# Fitting a nanobody to an acidic helical surface

How does a binder grip a surface where charged groups and oily side chains lie side by side? Carboxylates shed water reluctantly and need polar partners, while hydrocarbon needs a close fit. This site on a tetratricopeptide repeat-containing protein from Sphingobacteriaceae presents both. All structures and outcomes here come from computation, not from experiment.

Target sequence: MIIFEGSRVDKFKYCNMSNRIEELTVFLQESPKDPFLKYALTMEYRKMGDVVKTRAGFEELVRDHADYVGTYYHYAKFLEEQQEKEEALLIYQKGMEIAQQKRNRHAYGELLGAYNLALGVSEDDDWDD

Starting nanobody: QVQLQESGGGLVQPGGSLRLSCAASGTTLGAGSNGWYRQAPGKERELVASIMSRGLTIYAESVEGRFTISRDNVKNTLYLQMNSLKPEDTAMYYCRDSLTGSWGQGTQVTVSS

Computed backbone of the complex, before any changes:
């Protein structure tokens, strides 16, 4: 059971994130073009609340690893959190395009659902081929 | 006071080119996203292109390959190079700074034969 006391919660949270960031940084030195490692590191910075490094990580993923489908859902959600909704909608659409090119129906459906939710549509439109 | 001033709009024939500029004062472009939006008569305002804080550019599908967004951090100015213009690109074009939520007054682009 998690008991809320600011300093204790922050201590555990910070320590855990710092260890993973160090490990991912070392792995990236060995495999600097691995999109999963860059994605994982970006997600750790997001959990940490480091907006600057999170933005940089997602932008690098789209620029250098445009076909890494896992990026688009989380990048667009991050943009919504930053009150950049119109950019998020374009990122969802780009992700749907990539998912369709790869015939990844699951990713396409998740992106479409998130896209519709961002538009203010509560219905979930599943894509059936 | 944040001010965004668009310029460069005009009348052009289909297939022509225009370059829009947006000079900013009272804010520094690039801390967030900076974008060009457009609104045609009777339609909702839509994002056309955005350049993100670290330089990533994104485009609406309808303009990709024809329009290029760029930002000059020294001049604090946002640009939109519009090539291969079509009648459906006719709209009022607005500059936006996401950090401050500020909009320009708009510049009219009209593509007509």
């Amino acid at each position: 059971m998690i008991i809320f006391e600011g300093s204790r919660v922050d201590k555990f949270k910070y320590c855990n994130m710092s260890n993973r960031i160090e490990e991912l940084t070392v792995f990236l030195q060995e495999s600097p073009k691995d999109p999963f490692l860059k994605y994982a590191l970006t997600m750790e910075y997001r959990k940490m609340g480091d907006v600057v490094k999170t933005r940089a990580g997602f932008e690098e993923l789209v620029r250098d690893h445009a076909d890494y489908v896992g990026t688009y859902y989380h990048y667009a959600k991050f943009l919504e959190e930053q009150q950049e909704k119109e950019e998020a909608l374009l990122i969802y659409q780009k992700g749907m395009e990539i998912a369709q090119q790869k015939r990844n129906r699951h990713a396409y459906g998740e992106l479409l659902g998130a896209y519709n939710l961002a538009l203010g549509v509560s219905e979930d439109d599943d894509w059936d081929d | 006071q944040v001010q965004l001033q668009e310029s460069g709009g005009g009348l052009v024939q289909p297939g022509g080119s225009l370059r829009l500029s947006c000079a900013a004062s009272g804010t520094t472009l690039g801390a967030g996203s900076n974008g060009w939006y457009r609104q045609a008569p009777g339609k909702e305002r839509e994002l056309v292109a955005s350049i993100m804080s670290r330089g990533l550019t994104i485009y609406a599908e309808s303009v990709e390959g024809r329009f290029t967004i760029s930002r000059d951090n020294v001049k604090n100015t946002l640009y939109l190079q519009m090539n291969s213009l079509k009648p459906e690109d006719t709209a009022m074009y607005y500059c936006r700074d996401s950090l401050t939520g500020s909009w320009g007054q708009g510049t009219q682009v009209t593509v007509s034969s």

Numbering runs sequentially along each chain, without an antibody scheme. Mutations are always in the binder, and each round is compared with the current lead, initially the starting nanobody.

## The CDR2 loop and its CDR1 neighbour

Round 1. Binder I58 rests against target E87 and L90. Could I to V at position 58 boost affinity?

Prediction: No, it likely reduces binding sharply. Valine reaches L90 but not E87, and binder M52 loses target L79. The shorter side chain probably leaves the patch underfilled.

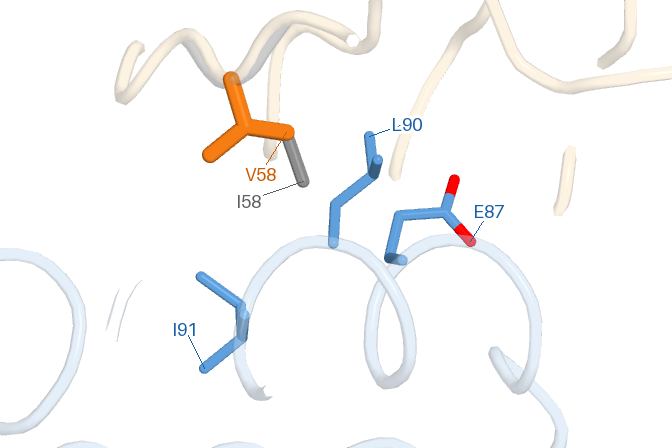
I to V at position 58, with the old side chain gray, the new one orange, and target E87, L90 and I91 blue. Throughout, dashed lines are the polar contacts of just the one model drawn; the text counts only contacts that most of the models share.

Round 2. Binder S33 hydrogen-bonds to target E84 and touches E87, while binder R54 contacts target A56, E59 and R63. Is the effect of S to A at position 33 with R to G at position 54 positive, negative or null?

Prediction: Strongly negative. No reliable complex emerges. Losing the serine hydroxyl may matter, but neither mutation is tested alone.

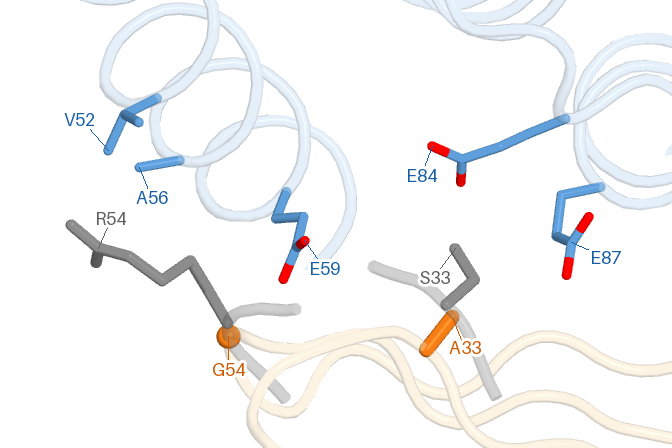
S to A at position 33 and R to G at position 54, near target A56, E59, E84 and E87.

Round 3. Binder S33 bonds to target E84, and the binder's G55 and L56 backbones bond to target E59. L56 also nestles against target V62, R63 and Y75. S to L at position 33, G to Y at position 55 and L to N at position 56: good idea or bad?

Prediction: Bad idea; modelled binding drops steeply. The nanobody cannot be placed with confidence. Lost hydrogen bonding, crowding and poorer hydrophobic contact could all contribute.

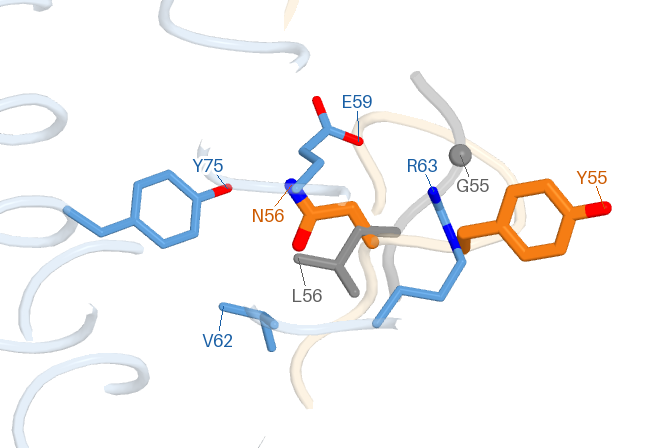
G to Y at position 55 and L to N at position 56, overlaid on the earlier pose beside target E59, V62, R63 and Y75.

Round 4. Consider R to G at position 54 with I to L at position 58. The arginine contacts target A56, E59 and R63, and the isoleucine E87 and L90. Worth it?

Prediction: Probably, yes. A gain is expected, and this becomes the current lead. Binder G54 keeps the backbone bond to target E59, L58 meets target E87 and I91, and S33 gains a bond to target E87. The arginine side chain appears dispensable, making position 33 the likelier problem in round 2.

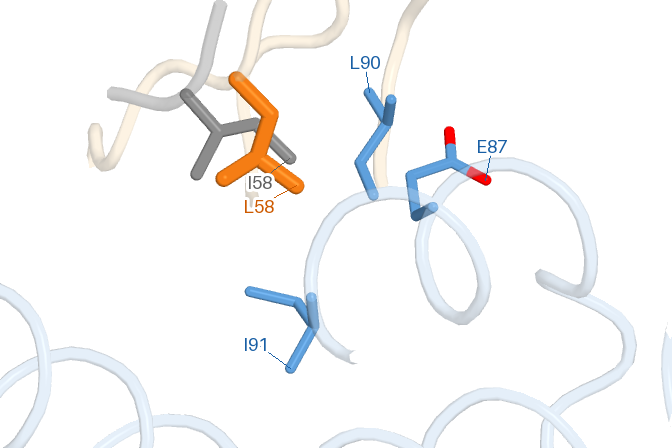
I to L at position 58, beside target E87, L90 and I91.

Round 5. Binder S33 now bonds to target E84 and E87, and G55 to target E59. Could S to R at position 33 with G to A at position 55 strengthen binding?

Prediction: No, binding likely falls a long way. No dependable arrangement is found. Arginine complements the nearby charge, but either position may lack room for a larger residue.

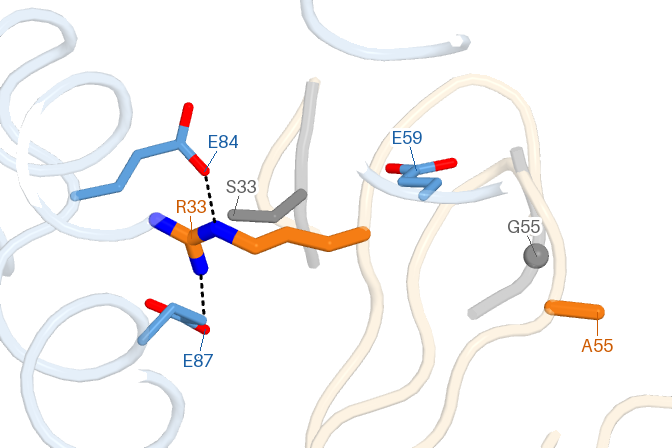
S to R at position 33 and G to A at position 55, near target E59, E84 and E87.

## CDR3 and the glutamate cluster

Round 6. Binder S53 hydrogen-bonds to target E59, and binder S98 touches target E84. Is S to G at position 53 with S to N at position 98 positive, negative or null for affinity?

Prediction: Negative. N98 bonds to target E87 and binder L56 gains contact with target R63, but G53 only grazes E59 and binder S33 loses its E87 bond. The additions may not repay the lost bonds and a looser loop.

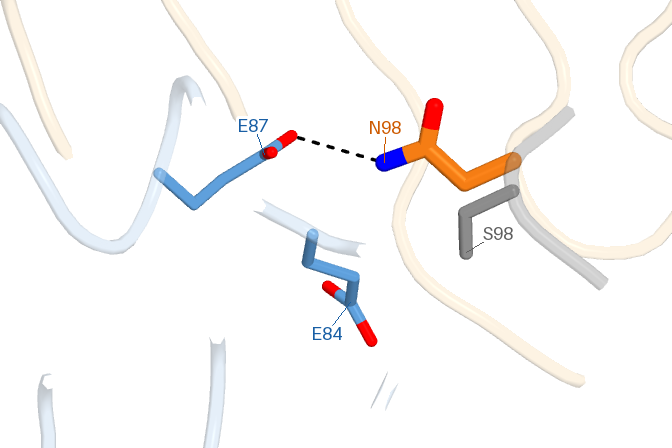
S to N at position 98, beside target E84 and E87.

Round 7. Binder L58 touches target E87 and I91, Y59 skims target L90, and S98 meets target E84. L to I at position 58, Y to F at position 59 and S to R at position 98: good idea or bad?

Prediction: Good idea; computed affinity rises, and all three enter the current lead. R98 forms salt bridges with target E86 and E87 and bonds to the Q83 backbone. I58 returns to target L90, which F59 hardly touches. Binder L56 gains target R63 and Y75, and binder E64 pairs with target K94, although binder S33 and S50 lose their E87 bonds. Charge complementarity plausibly helps, but the arginine's share is not isolated.

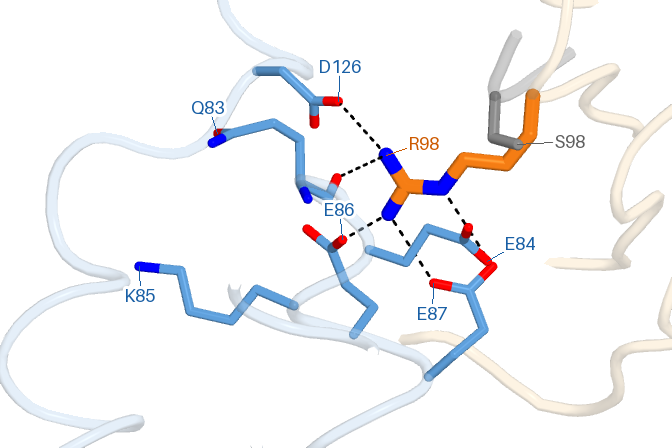
S to R at position 98, among target Q83, E84, E86 and E87.

Round 8. Consider S to Q at position 50, L to A at position 56 and R to I at position 98. The serine brushes target E87, the leucine covers V62 and Y75, and the arginine pairs with E86 and E87. Worth trying?

Prediction: Probably not; binding is expected to fall heavily. No convincing complex forms, perhaps because hydrophobic contact and salt bridges are removed together.

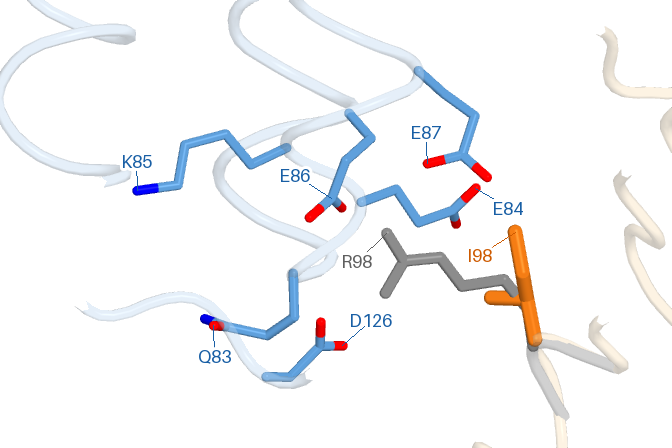
R to I at position 98, overlaid on the earlier pose near target Q83, E84, E86 and E87.

## The surface between target E59 and E87

Round 9. Binder M52 lies against target E59 and E87, L56 against target E59, V62, R63 and Y75, and F59 just reaches target L90. Could M to E at position 52, L to G at position 56 and F to Y at position 59 improve affinity?

Prediction: No, it likely drops greatly. The binder's placement becomes uncertain. A carboxylate between target glutamates probably invites repulsion, and glycine cannot replace leucine's bulk.

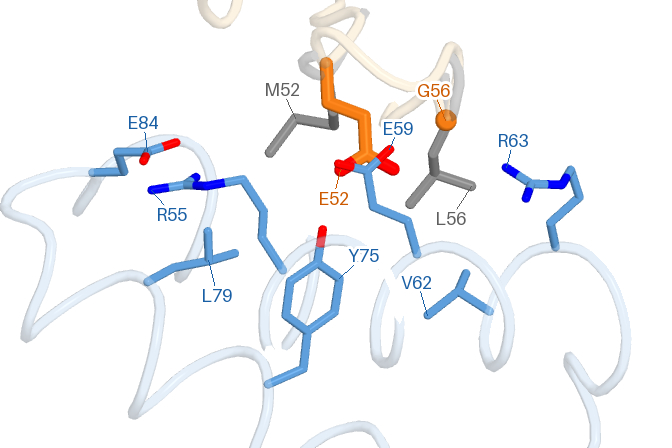
M to E at position 52 and L to G at position 56, overlaid on the earlier pose near target E59, V62, Y75 and L79.

Round 10. Binder S50 lightly touches target E87, as binder R96 does target E86 and D126. Is the effect of S to Q at position 50 with R to Y at position 96 positive, negative or null?

Prediction: Markedly negative. No trustworthy structure results. Such faint original contacts do not explain the loss.

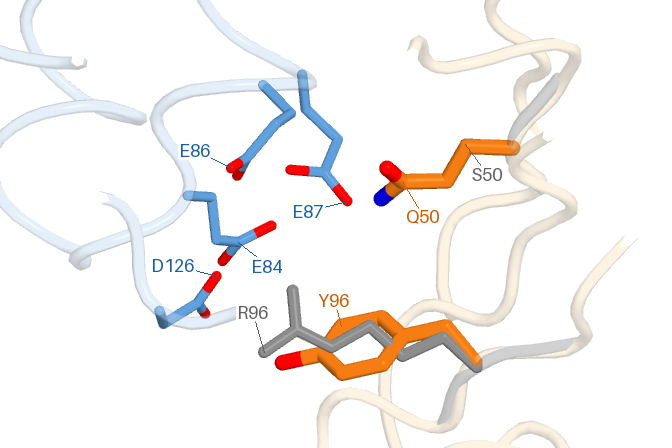
S to Q at position 50 and R to Y at position 96, overlaid on the earlier pose near target E86, E87 and D126.

Round 11. Binder M52 spans target E59 and E87, F59 grazes target L90, and R98 bridges target E86 and E87. M to L at position 52, F to Y at position 59 and R to S at position 98: good idea or bad?

Prediction: Bad idea; modelled binding plunges. The nanobody finds no clear seat. Serine cannot make the salt bridges, and branched leucine may fit less well than flexible methionine.

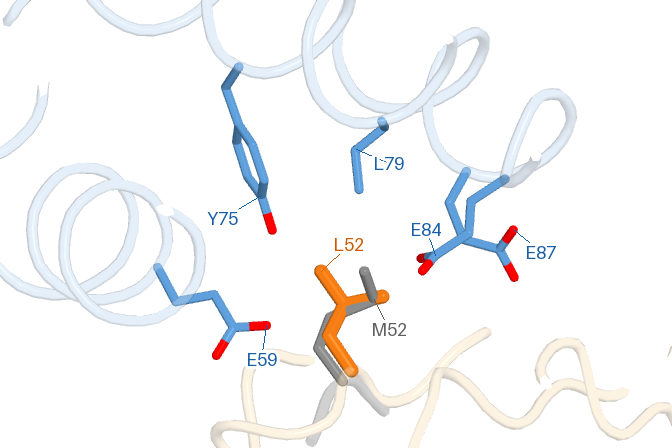
M to L at position 52, near target E59, L79 and E87.

Round 12. Consider S to F at position 50 with G to A at position 54. The serine skims target E87, and the glycine backbone bonds to target E59. Worth it?

Prediction: Probably not; a large loss is expected. The complex is poorly defined. A ring may crowd position 50, or alanine may disturb the turn, although the starting design accommodates arginine there.

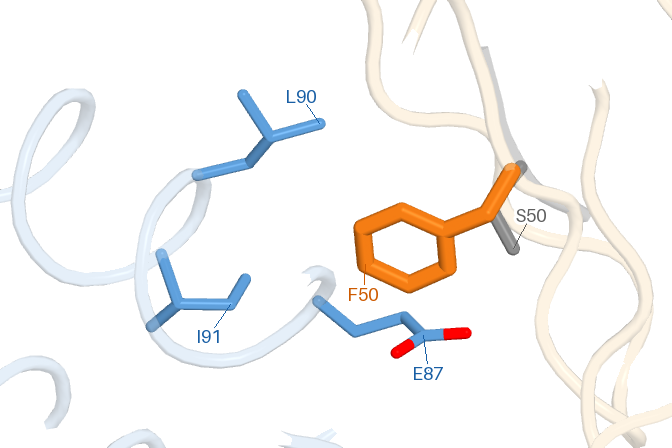
S to F at position 50, beside target E87, L90 and I91.

## The CDR2 turn and peripheral contacts

Round 13. Binder G55 bonds through its backbone to target E59. Could G to H at position 55 boost affinity?

Prediction: No, binding likely weakens severely. No credible docking remains. This lone mutation suggests that the turn needs glycine's small size or unusual backbone angles.

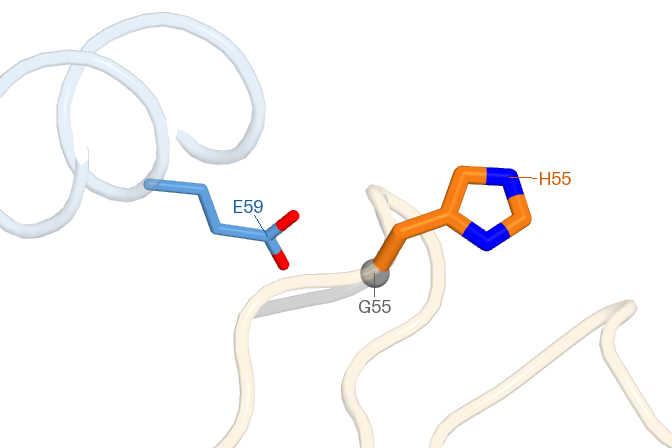
G to H at position 55, beside target E59.

Round 14. Binder F59 makes only glancing contact with target L90, and binder R96 with target E86 and D126. Is F to Y at position 59 with R to W at position 96 positive, negative or null?

Prediction: Strongly negative. Y59 still grazes L90, and W96 finds no lasting partner. Binder R98 gains a salt bridge to target E84, but S33 loses its bond there, and G55 and L56 lose theirs to target E59. Since earlier leads carry Y59, the likelier cause is added bulk or lost charge at position 96.

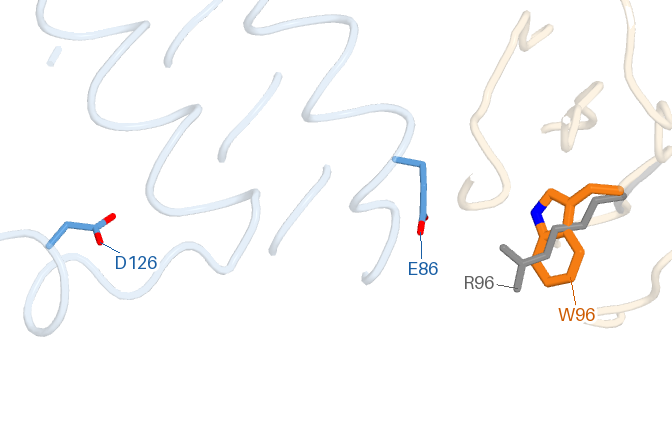
R to W at position 96, near target E86 and D126.

Round 15. Binder S53 now scarcely reaches target R55 and E59. S to P at position 53: good idea or bad?

Prediction: Good idea; computed affinity rises, and proline joins the current lead. It sits against target R55, while binder I58 gains target I91. Proline may hold the turn in a shape suited to binding.

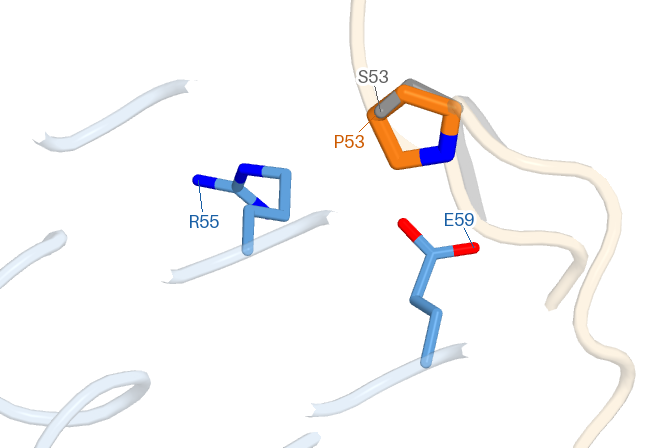
S to P at position 53, beside target R55 and E59.

Round 16. Consider G to R at position 55, where the glycine backbone bonds to target E59. Worth it?

Prediction: Probably not; binding is expected to fall steeply. Arginine merely brushes E59 despite their opposite charges, and binder I58 loses target I91. Backbone geometry seems to outweigh charge here.

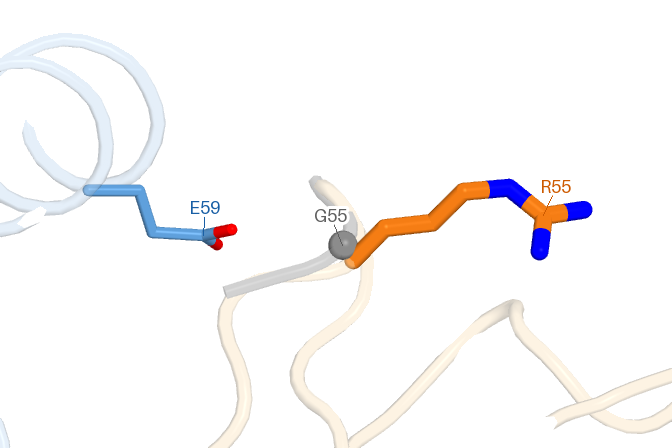
G to R at position 55, beside target E59.

Round 17. Binder P53 leans on target R55. Could P to T at position 53 boost affinity?

Prediction: No, binding likely stays about level, so the current lead keeps proline. Threonine only skims target R55 and E59, and binder I58 loses target I91, suggesting that proline's extra contacts are not essential. Branched threonine may also restrain the turn.

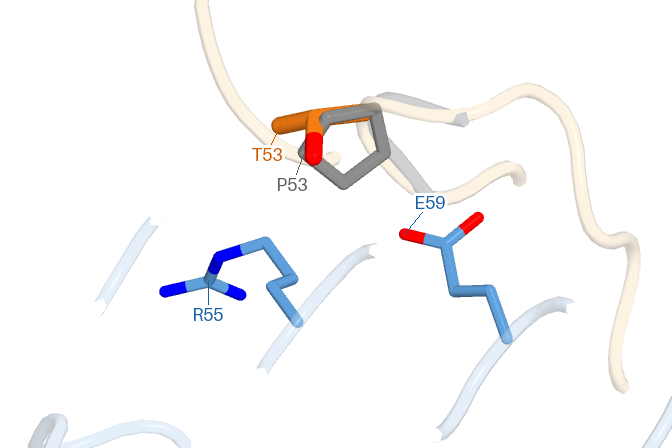
P to T at position 53, beside target R55 and E59.

## The whole interface

The best design comes from round 15 and is predicted to bind far better than the start. It carries S to P at position 53, R to G at position 54, Y to F at position 59 and S to R at position 98.

Final nanobody: QVQLQESGGGLVQPGGSLRLSCAASGTTLGAGSNGWYRQAPGKERELVASIMPGGLTIFAESVEGRFTISRDNVKNTLYLQMNSLKPEDTAMYYCRDRLTGSWGQGTQVTVSS

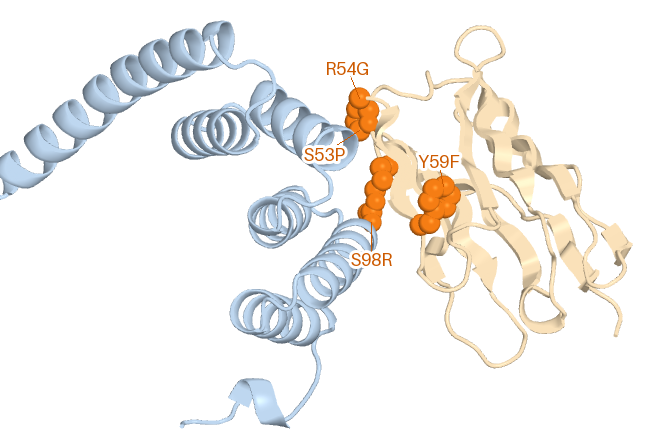
The final complex, with the target pale blue, the binder pale orange and the changed side chains as orange spheres.

The predictions favor a CDR2 turn that offers backbone hydrogen bonds to target E59, with proline or threonine at position 53 and glycines at 54 and 55. Hydrophobic side chains surround it: binder M52 against target L79, L56 against target V62 and Y75, and isoleucine or leucine at 58 beside target L90 or I91. The binder's untested framework residues Y37 and L47 add contact around target E86.

For the target's glutamate cluster, the predictions favor a small hydroxyl at binder position 33 and arginine at 98, while retaining S50 and R96, though this evidence comes from combined mutations. They argue most directly against replacing G55 or shortening I58, and more tentatively against an acid at 52, a small or polar residue at 56, and added bulk at 33, 50 or 96.